# Mutating a minibinder against a HEPN domain-containing protein

The target is a HEPN domain-containing protein from Methanobacteriaceae.

Target sequence: MDEVTALFNKAKNKLKNSKVLYEHGGYGDSVTLSYYAMFLSAKTLLIKRKCKFGKTHQNLIKEFSRVYVHEDTFDYNIYKYLASTQYLREEVDYNPIDRIDERIAKQKINQAEKFIKESEKFI

Starting binder sequence: MLTVEDAYNVHYRIGKMKREELEAGFSLLERMLDELDRQGVSPEEAIDVGFLRQEIREGRVELAAAQQ

Computed backbone of the complex, before any changes:
Amino acid sequence: MDEVTALFNKAKNKLKNSKVLYEHGGYGDSVTLSYYAMFLSAKTLLIKRKCKFGKTHQNLIKEFSRVYVHEDTFDYNIYKYLASTQYLREEVDYNPIDRIDERIAKQKINQAEKFIKESEKFI
Amino acid sequence: MLTVEDAYNVHYRIGKMKREELEAGFSLLERMLDELDRQGVSPEEAIDVGFLRQEIREGRVELAAAQQ
């Protein structure tokens, strides 16, 4: 199994685990895993094209947008799920009294599902 | 009535704008986000509005740096 396939399988496993956490009321952790499902999918696609990217999540997502989204290869309406979910995680981390409820956690699972499905077009 | 989807469509177009068009794009998006806040947004939509406002701020910083 090559690196691309192995990493994309890890992304899909993150989504599987996000659903398990959601079913048990772990909504914050569920959103975290939904985010990682999308992030690892984007990382997989950059590695497949042998792109160089910065070490931060922010720099990787910017490079993904430049390589895949700016040229309309990857659907912008799906890309925005990754970008807005990174924003959400940063906002929650900065203000620890914020909480993720069931509705947001379910929304992010649905978005991560769509992100993985769009990513499969390029694997 | 404006929607979050309308605002995302403008953000998408901003990504394709020439440098001289960017501030007009940022200003349009900002006014749309202000109107969305005035109409009232759901907790889910507030995430989108906050994200798009951050994109405007970061875009303006990048534009100012590029004009040096």

All structures here are computed rather than measured, so every effect on binding should be read as a prediction.

## Design 1: K16M

In the starting binder, our first parent, K16 of helix 1 forms a salt bridge with target D72 and a hydrogen bond to the backbone of target H70. With methionine in its place, the modelled interface deteriorates.

M16 only grazes target H70, and binder Y12 gives up its hydrogen bond to target D72 while settling against H70. Methionine has lysine's reach but lacks its charged amino group, which probably anchors this polar cluster. The parent is kept.

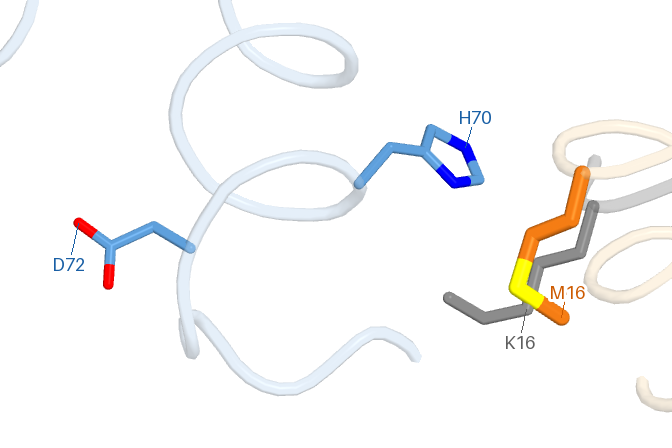
K16M beside target H70 and D72, with the old side chain gray, the new one orange and target residues blue. Here and below, any dashes link polar atoms that lie close in one sampled model; the text follows the consensus of the predictions, so the two can differ.

## Design 2: Q54I

Binder Q54, in helix 3, rests against target Y87. Substituting isoleucine is computed to be strongly unfavorable.

The mutant has no reliable docked position, so its contacts cannot be read. A short, branched, nonpolar side chain may be a poor match for a site with polar neighbors such as target E90. Glutamine stays.

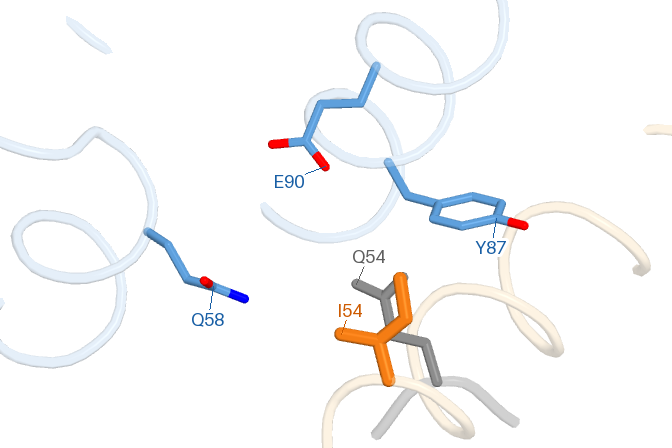
Q54I with target Q58, Y87 and E90.

## Design 3: Y8E and Y12M

Both binder tyrosines lie in helix 1 against target Y76. Y8 also touches target K80 and makes a backbone-mediated hydrogen bond with Y76, while Y12 hydrogen-bonds to target D72. When they become glutamate and methionine, the modelled interface deteriorates sharply.

No dependable pose emerges. Removing both rings plausibly strips away the surface that fits around target Y76, although the blame cannot be divided between the mutations. Neither is kept.

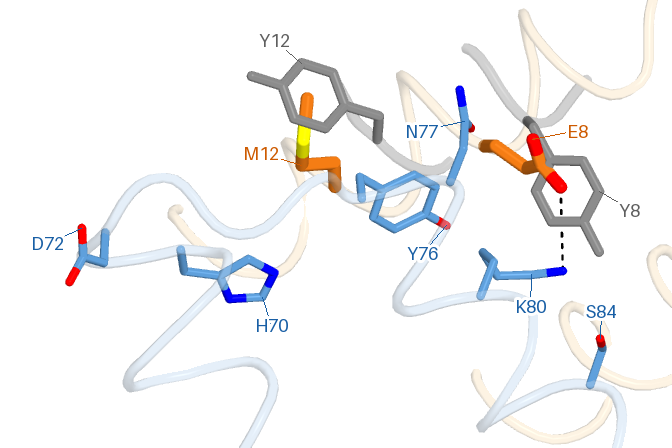
Y8E and Y12M with target H70, D72, Y76, N77, K80 and S84.

## Design 4: E58Q and V61A

In helix 3, binder E58 just brushes target Q58, and binder V61 makes no lasting contact with the target. Together, the two mutations are computed to be favorable.

Binder Q58 still only brushes the target, and A61 remains clear of it, so the contacts do not explain the gain. Neither mutation can be credited alone. This design becomes the parent.

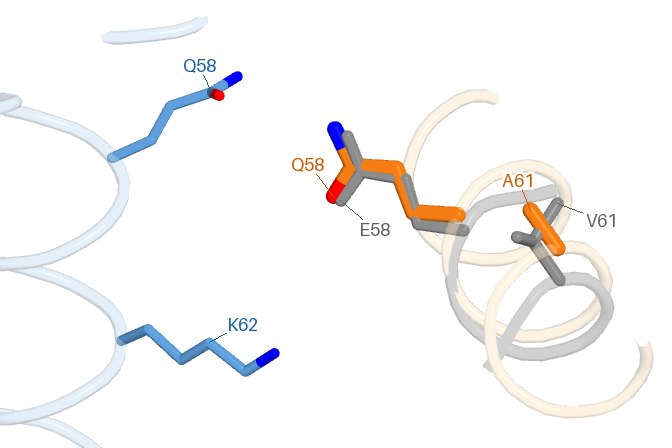
E58Q and V61A with target Q58 and K62.

## Design 5: E62Y

Binder E62, also in helix 3, forms a salt bridge with target K62. Tyrosine here makes the modelled interface deteriorate severely.

Y62 finds no stable partner. In helix 1, binder K16 loses its bonds to target H70 and D72, and binder Y12 trades its bond to D72 for contact with H70. The lost charge pair may therefore help to position the whole binder. Glutamate is retained.

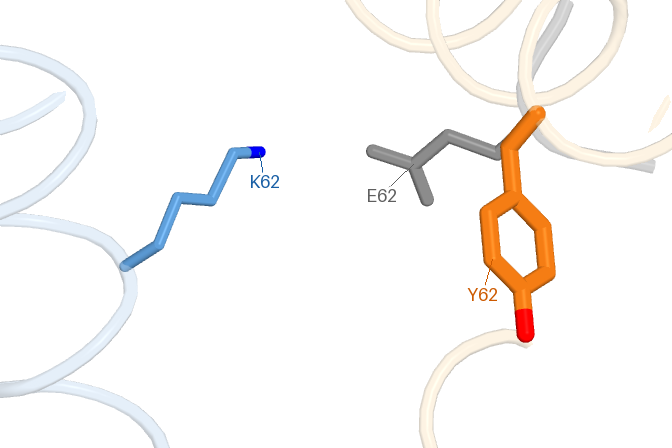
E62Y with target K62.

## Design 6: Q54R

The parent's Q54 leans on target Y87 without forming a hydrogen bond. With arginine, the modelled interface improves.

R54 keeps the contact with Y87 and adds a hydrogen bond to target Q86 and a salt bridge with target E90. Binder Q58 also now hydrogen-bonds to target Q58. Arginine probably suits the site because it can lie along the ring while its charged tip reaches polar partners, which isoleucine cannot do. This is the new parent.

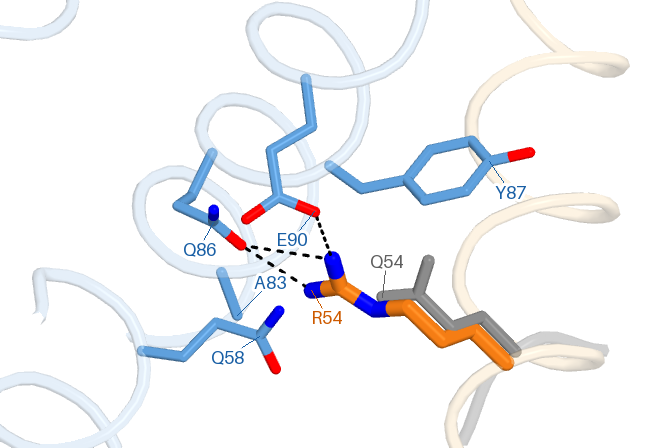
Q54R with target Q58, A83, Q86, Y87 and E90.

## Design 7: Y8F and R54H

These mutations remove the hydroxyl of binder Y8, which lies against target Y76 and K80, and replace binder R54, which engages target Q86, Y87 and E90. The combination is computed to be highly unfavorable.

F8 preserves the tyrosine's contacts. H54 touches only target Y87, and the bond between binder Q58 and target Q58 disappears. The visible losses center on position 54, but this design alone cannot clear Y8F. Both mutations are dropped.

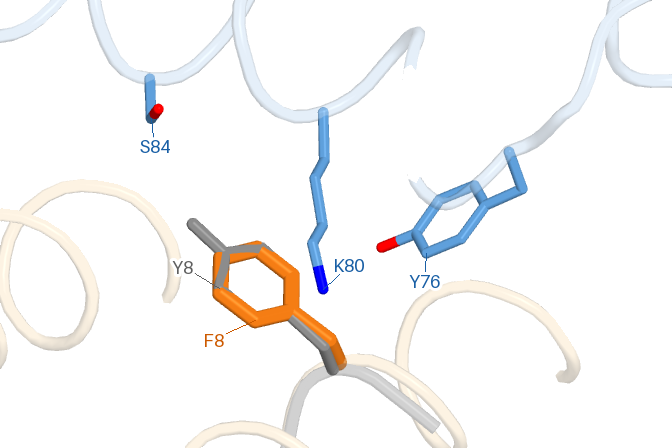
Y8F with target Y76, K80 and S84.

## Design 8: L2A

Binder L2 sits in a loop at the N-terminus and has no persistent contact with the target. Trimming it to alanine is computed to be favorable.

A2 is likewise out of contact, so the interface offers no explanation. The mutation joins E58Q, V61A and Q54R in the parent.

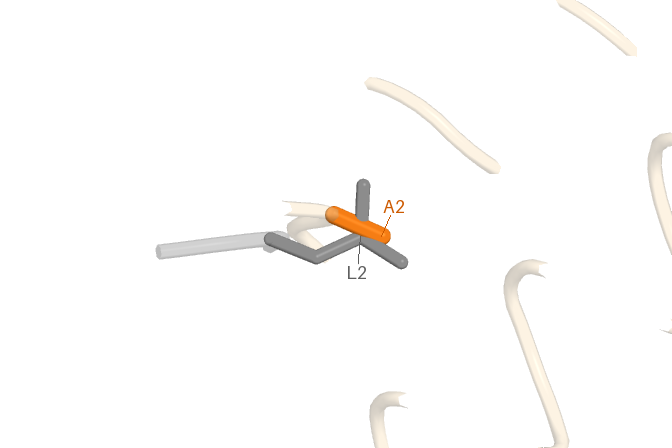
L2A, with no target residue close enough to be drawn.

## Design 9: K16E and I47F

Binder K16 bonds to target H70 and D72, while binder I47, in helix 3, nestles against target L88 and I104. On mutating both, the modelled interface deteriorates.

E16 touches target H70 but loses lysine's bonds, as expected for an acid near D72. F47 contacts target S84, Y87 and L88 but leaves I104. Elsewhere, binder Y12 shifts from target D72 toward V69 and H70, binder G15 loses a backbone hydrogen bond to H70, and binder E44 parts from target Q107. Either mutation could be responsible, and the parent stands.

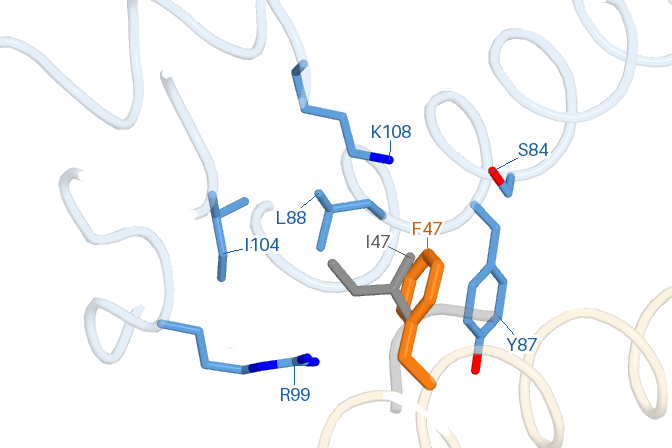
I47F with target S84, Y87, L88, R99, I104 and K108.

## Design 10: E44L

Binder E44, in helix 3, forms a salt bridge with target R103 and touches target Q107. With leucine, the modelled interface is essentially unchanged.

L44 gives up the salt bridge but lies against target I104 and Q107. Added nonpolar contact may offset the lost charge pair. With no clear gain, glutamate stays.

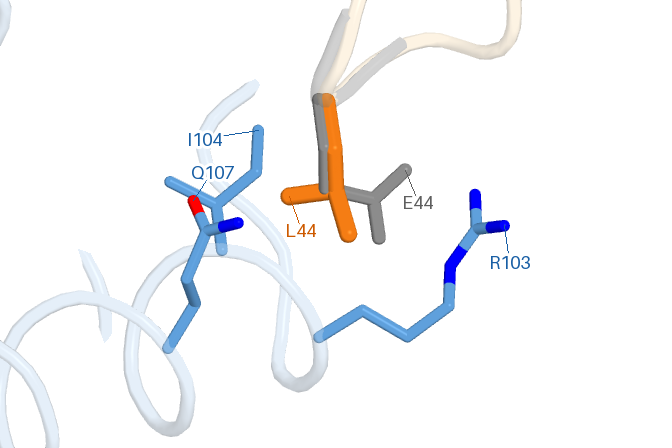
E44L with target R103, I104 and Q107.

## Design 11: R54Q

This mutation restores the original glutamine in place of the binder arginine that meets target Q86, Y87 and E90. The reversal is computed to be unfavorable.

Only the Y87 contact survives, and binder Q58 loses its bond to target Q58. This mirrors design 6 and supports the inference that arginine's polar bonds matter. R54 is retained.

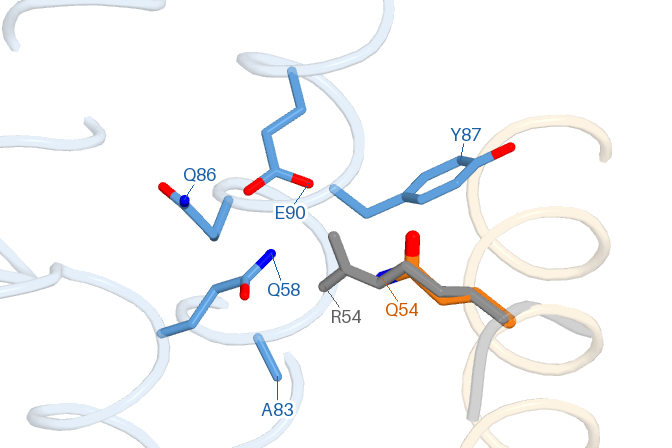
R54Q with target Q58, A83, Q86, Y87 and E90.

## Design 12: R54H

Histidine now replaces binder R54, the partner of target Q86, Y87 and E90, with binder Y8 left intact. The modelled interface deteriorates.

H54 keeps only the Y87 contact, probably being too short and too weakly charged to stand in for arginine. Binder G50 gains a backbone hydrogen bond to target Y87, but binder Q58 loses its bond to target Q58. The penalty is smaller than in design 7, hinting that Y8F contributed there, although the parents also differ by L2A. The parent is kept.

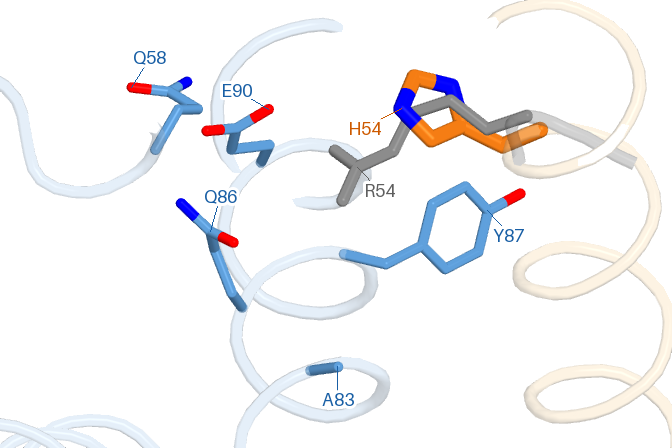
R54H with target Q58, A83, Q86, Y87 and E90.

## Design 13: I47L

Binder I47 touches both target L88 and I104. Exchanging it for its isomer leucine is computed to be very unfavorable.

L47 holds L88 but loses I104, and binder E44 leaves target Q107. The same losses accompanied phenylalanine in design 9, suggesting that isoleucine's shape matters beyond its hydrophobicity, though they do not explain why this penalty is larger. Isoleucine stays.

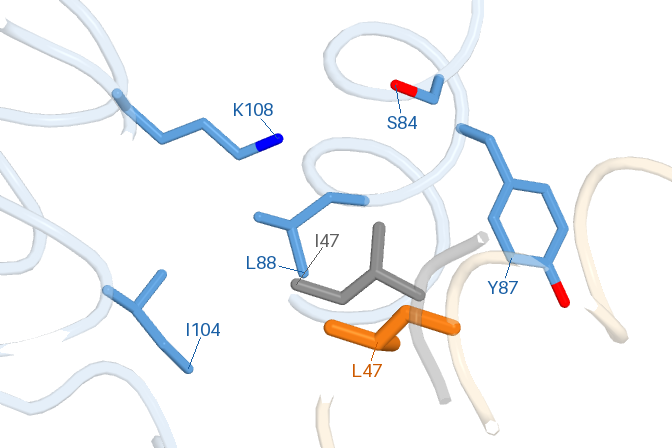
I47L with target S84, Y87, L88, I104 and K108.

## Design 14: R54M

Methionine offers a long, flexible, uncharged substitute for binder R54, which spans target Q86, Y87 and E90. In this design the modelled interface deteriorates.

M54 lies along Y87 but cannot reproduce the bonds to Q86 and E90, and binder Q58 again lets go of target Q58. Length without a charged tip appears insufficient, so arginine remains.

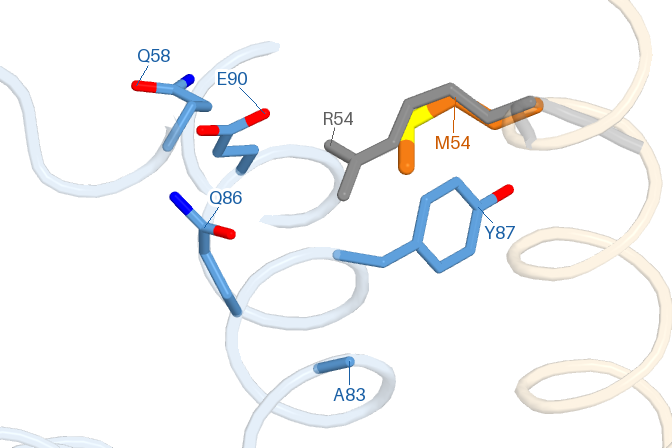
R54M with target Q58, A83, Q86, Y87 and E90.

## Design 15: H11L and G50R

Binder H11, in helix 1, hydrogen-bonds to target Y76, and binder G50, in helix 3, only skims target Y87. Mutating the pair is computed to be strongly unfavorable.

R50 rests on Y87 and forms a salt bridge with target E91, but L11 scarcely reaches Y76. Binder G15 loses its bond to target H70, and binder E44 its contact with target Q107. The missing histidine bond or the added bulk at position 50 could be at fault. Neither mutation is adopted.

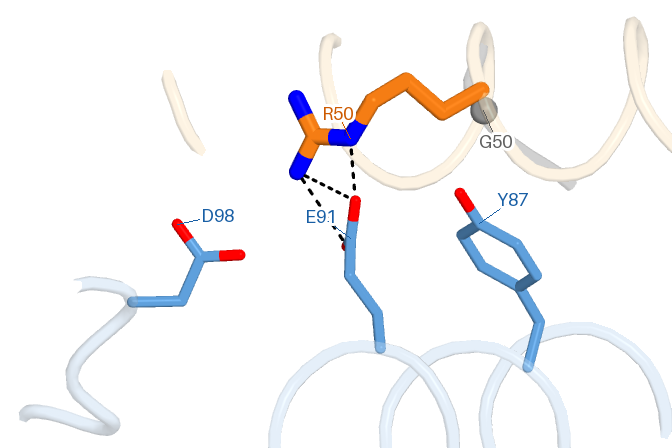
G50R with target Y87, E91 and D98.

## Design 16: F51I

The ring of binder F51, in helix 3, covers target A83, S84 and Y87. With isoleucine, the modelled interface deteriorates drastically.

The binder no longer adopts a trustworthy pose. A smaller, branched side chain probably cannot cover the same patch as a flat ring. Phenylalanine is kept.

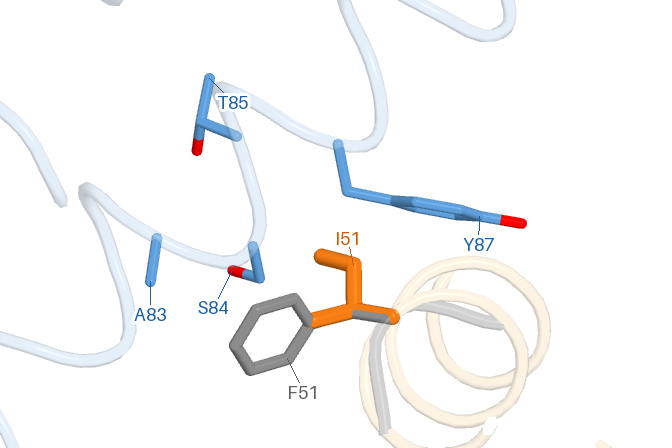
F51I, with the variant laid onto the earlier design's pose, beside target A83, S84, T85 and Y87.

## The resulting binder

The best overall is design 8, which carries L2A, Q54R, E58Q and V61A. Its modelled interface is confidently predicted and greatly improved over the start.

Final binder sequence: MATVEDAYNVHYRIGKMKREELEAGFSLLERMLDELDRQGVSPEEAIDVGFLRREIRQGRAELAAAQQ

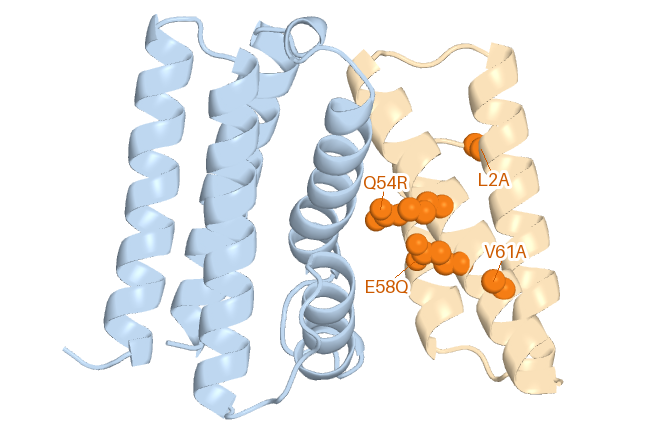
The whole final complex, with the target pale blue, the binder pale orange and side chains that differ from the start as orange spheres.

## What the target wants

On binder helix 1, the predictions favor lysine at 16 for target H70 and D72. They also favor keeping Y8, H11 and Y12 around target Y76, although these were changed only in double mutants.

On binder helix 3, they favor isoleucine at 47 against target L88 and I104, and phenylalanine at 51 over target A83, S84 and Y87. Position 54 prefers the long, positive arginine for target Q86, Y87 and E90, and position 62 an acid opposite target K62. Binder Q58, introduced alongside A61, ends up hydrogen-bonded to target Q58 and K62. Position 44 accepts glutamate or leucine, and alanine at 2 is favored for reasons the contacts do not reveal.

The predictions argue against removing the charges at binder positions 16, 54 and 62, or reshaping the hydrophobic side chains at 47 and 51, even by a swap as conservative as isoleucine to leucine.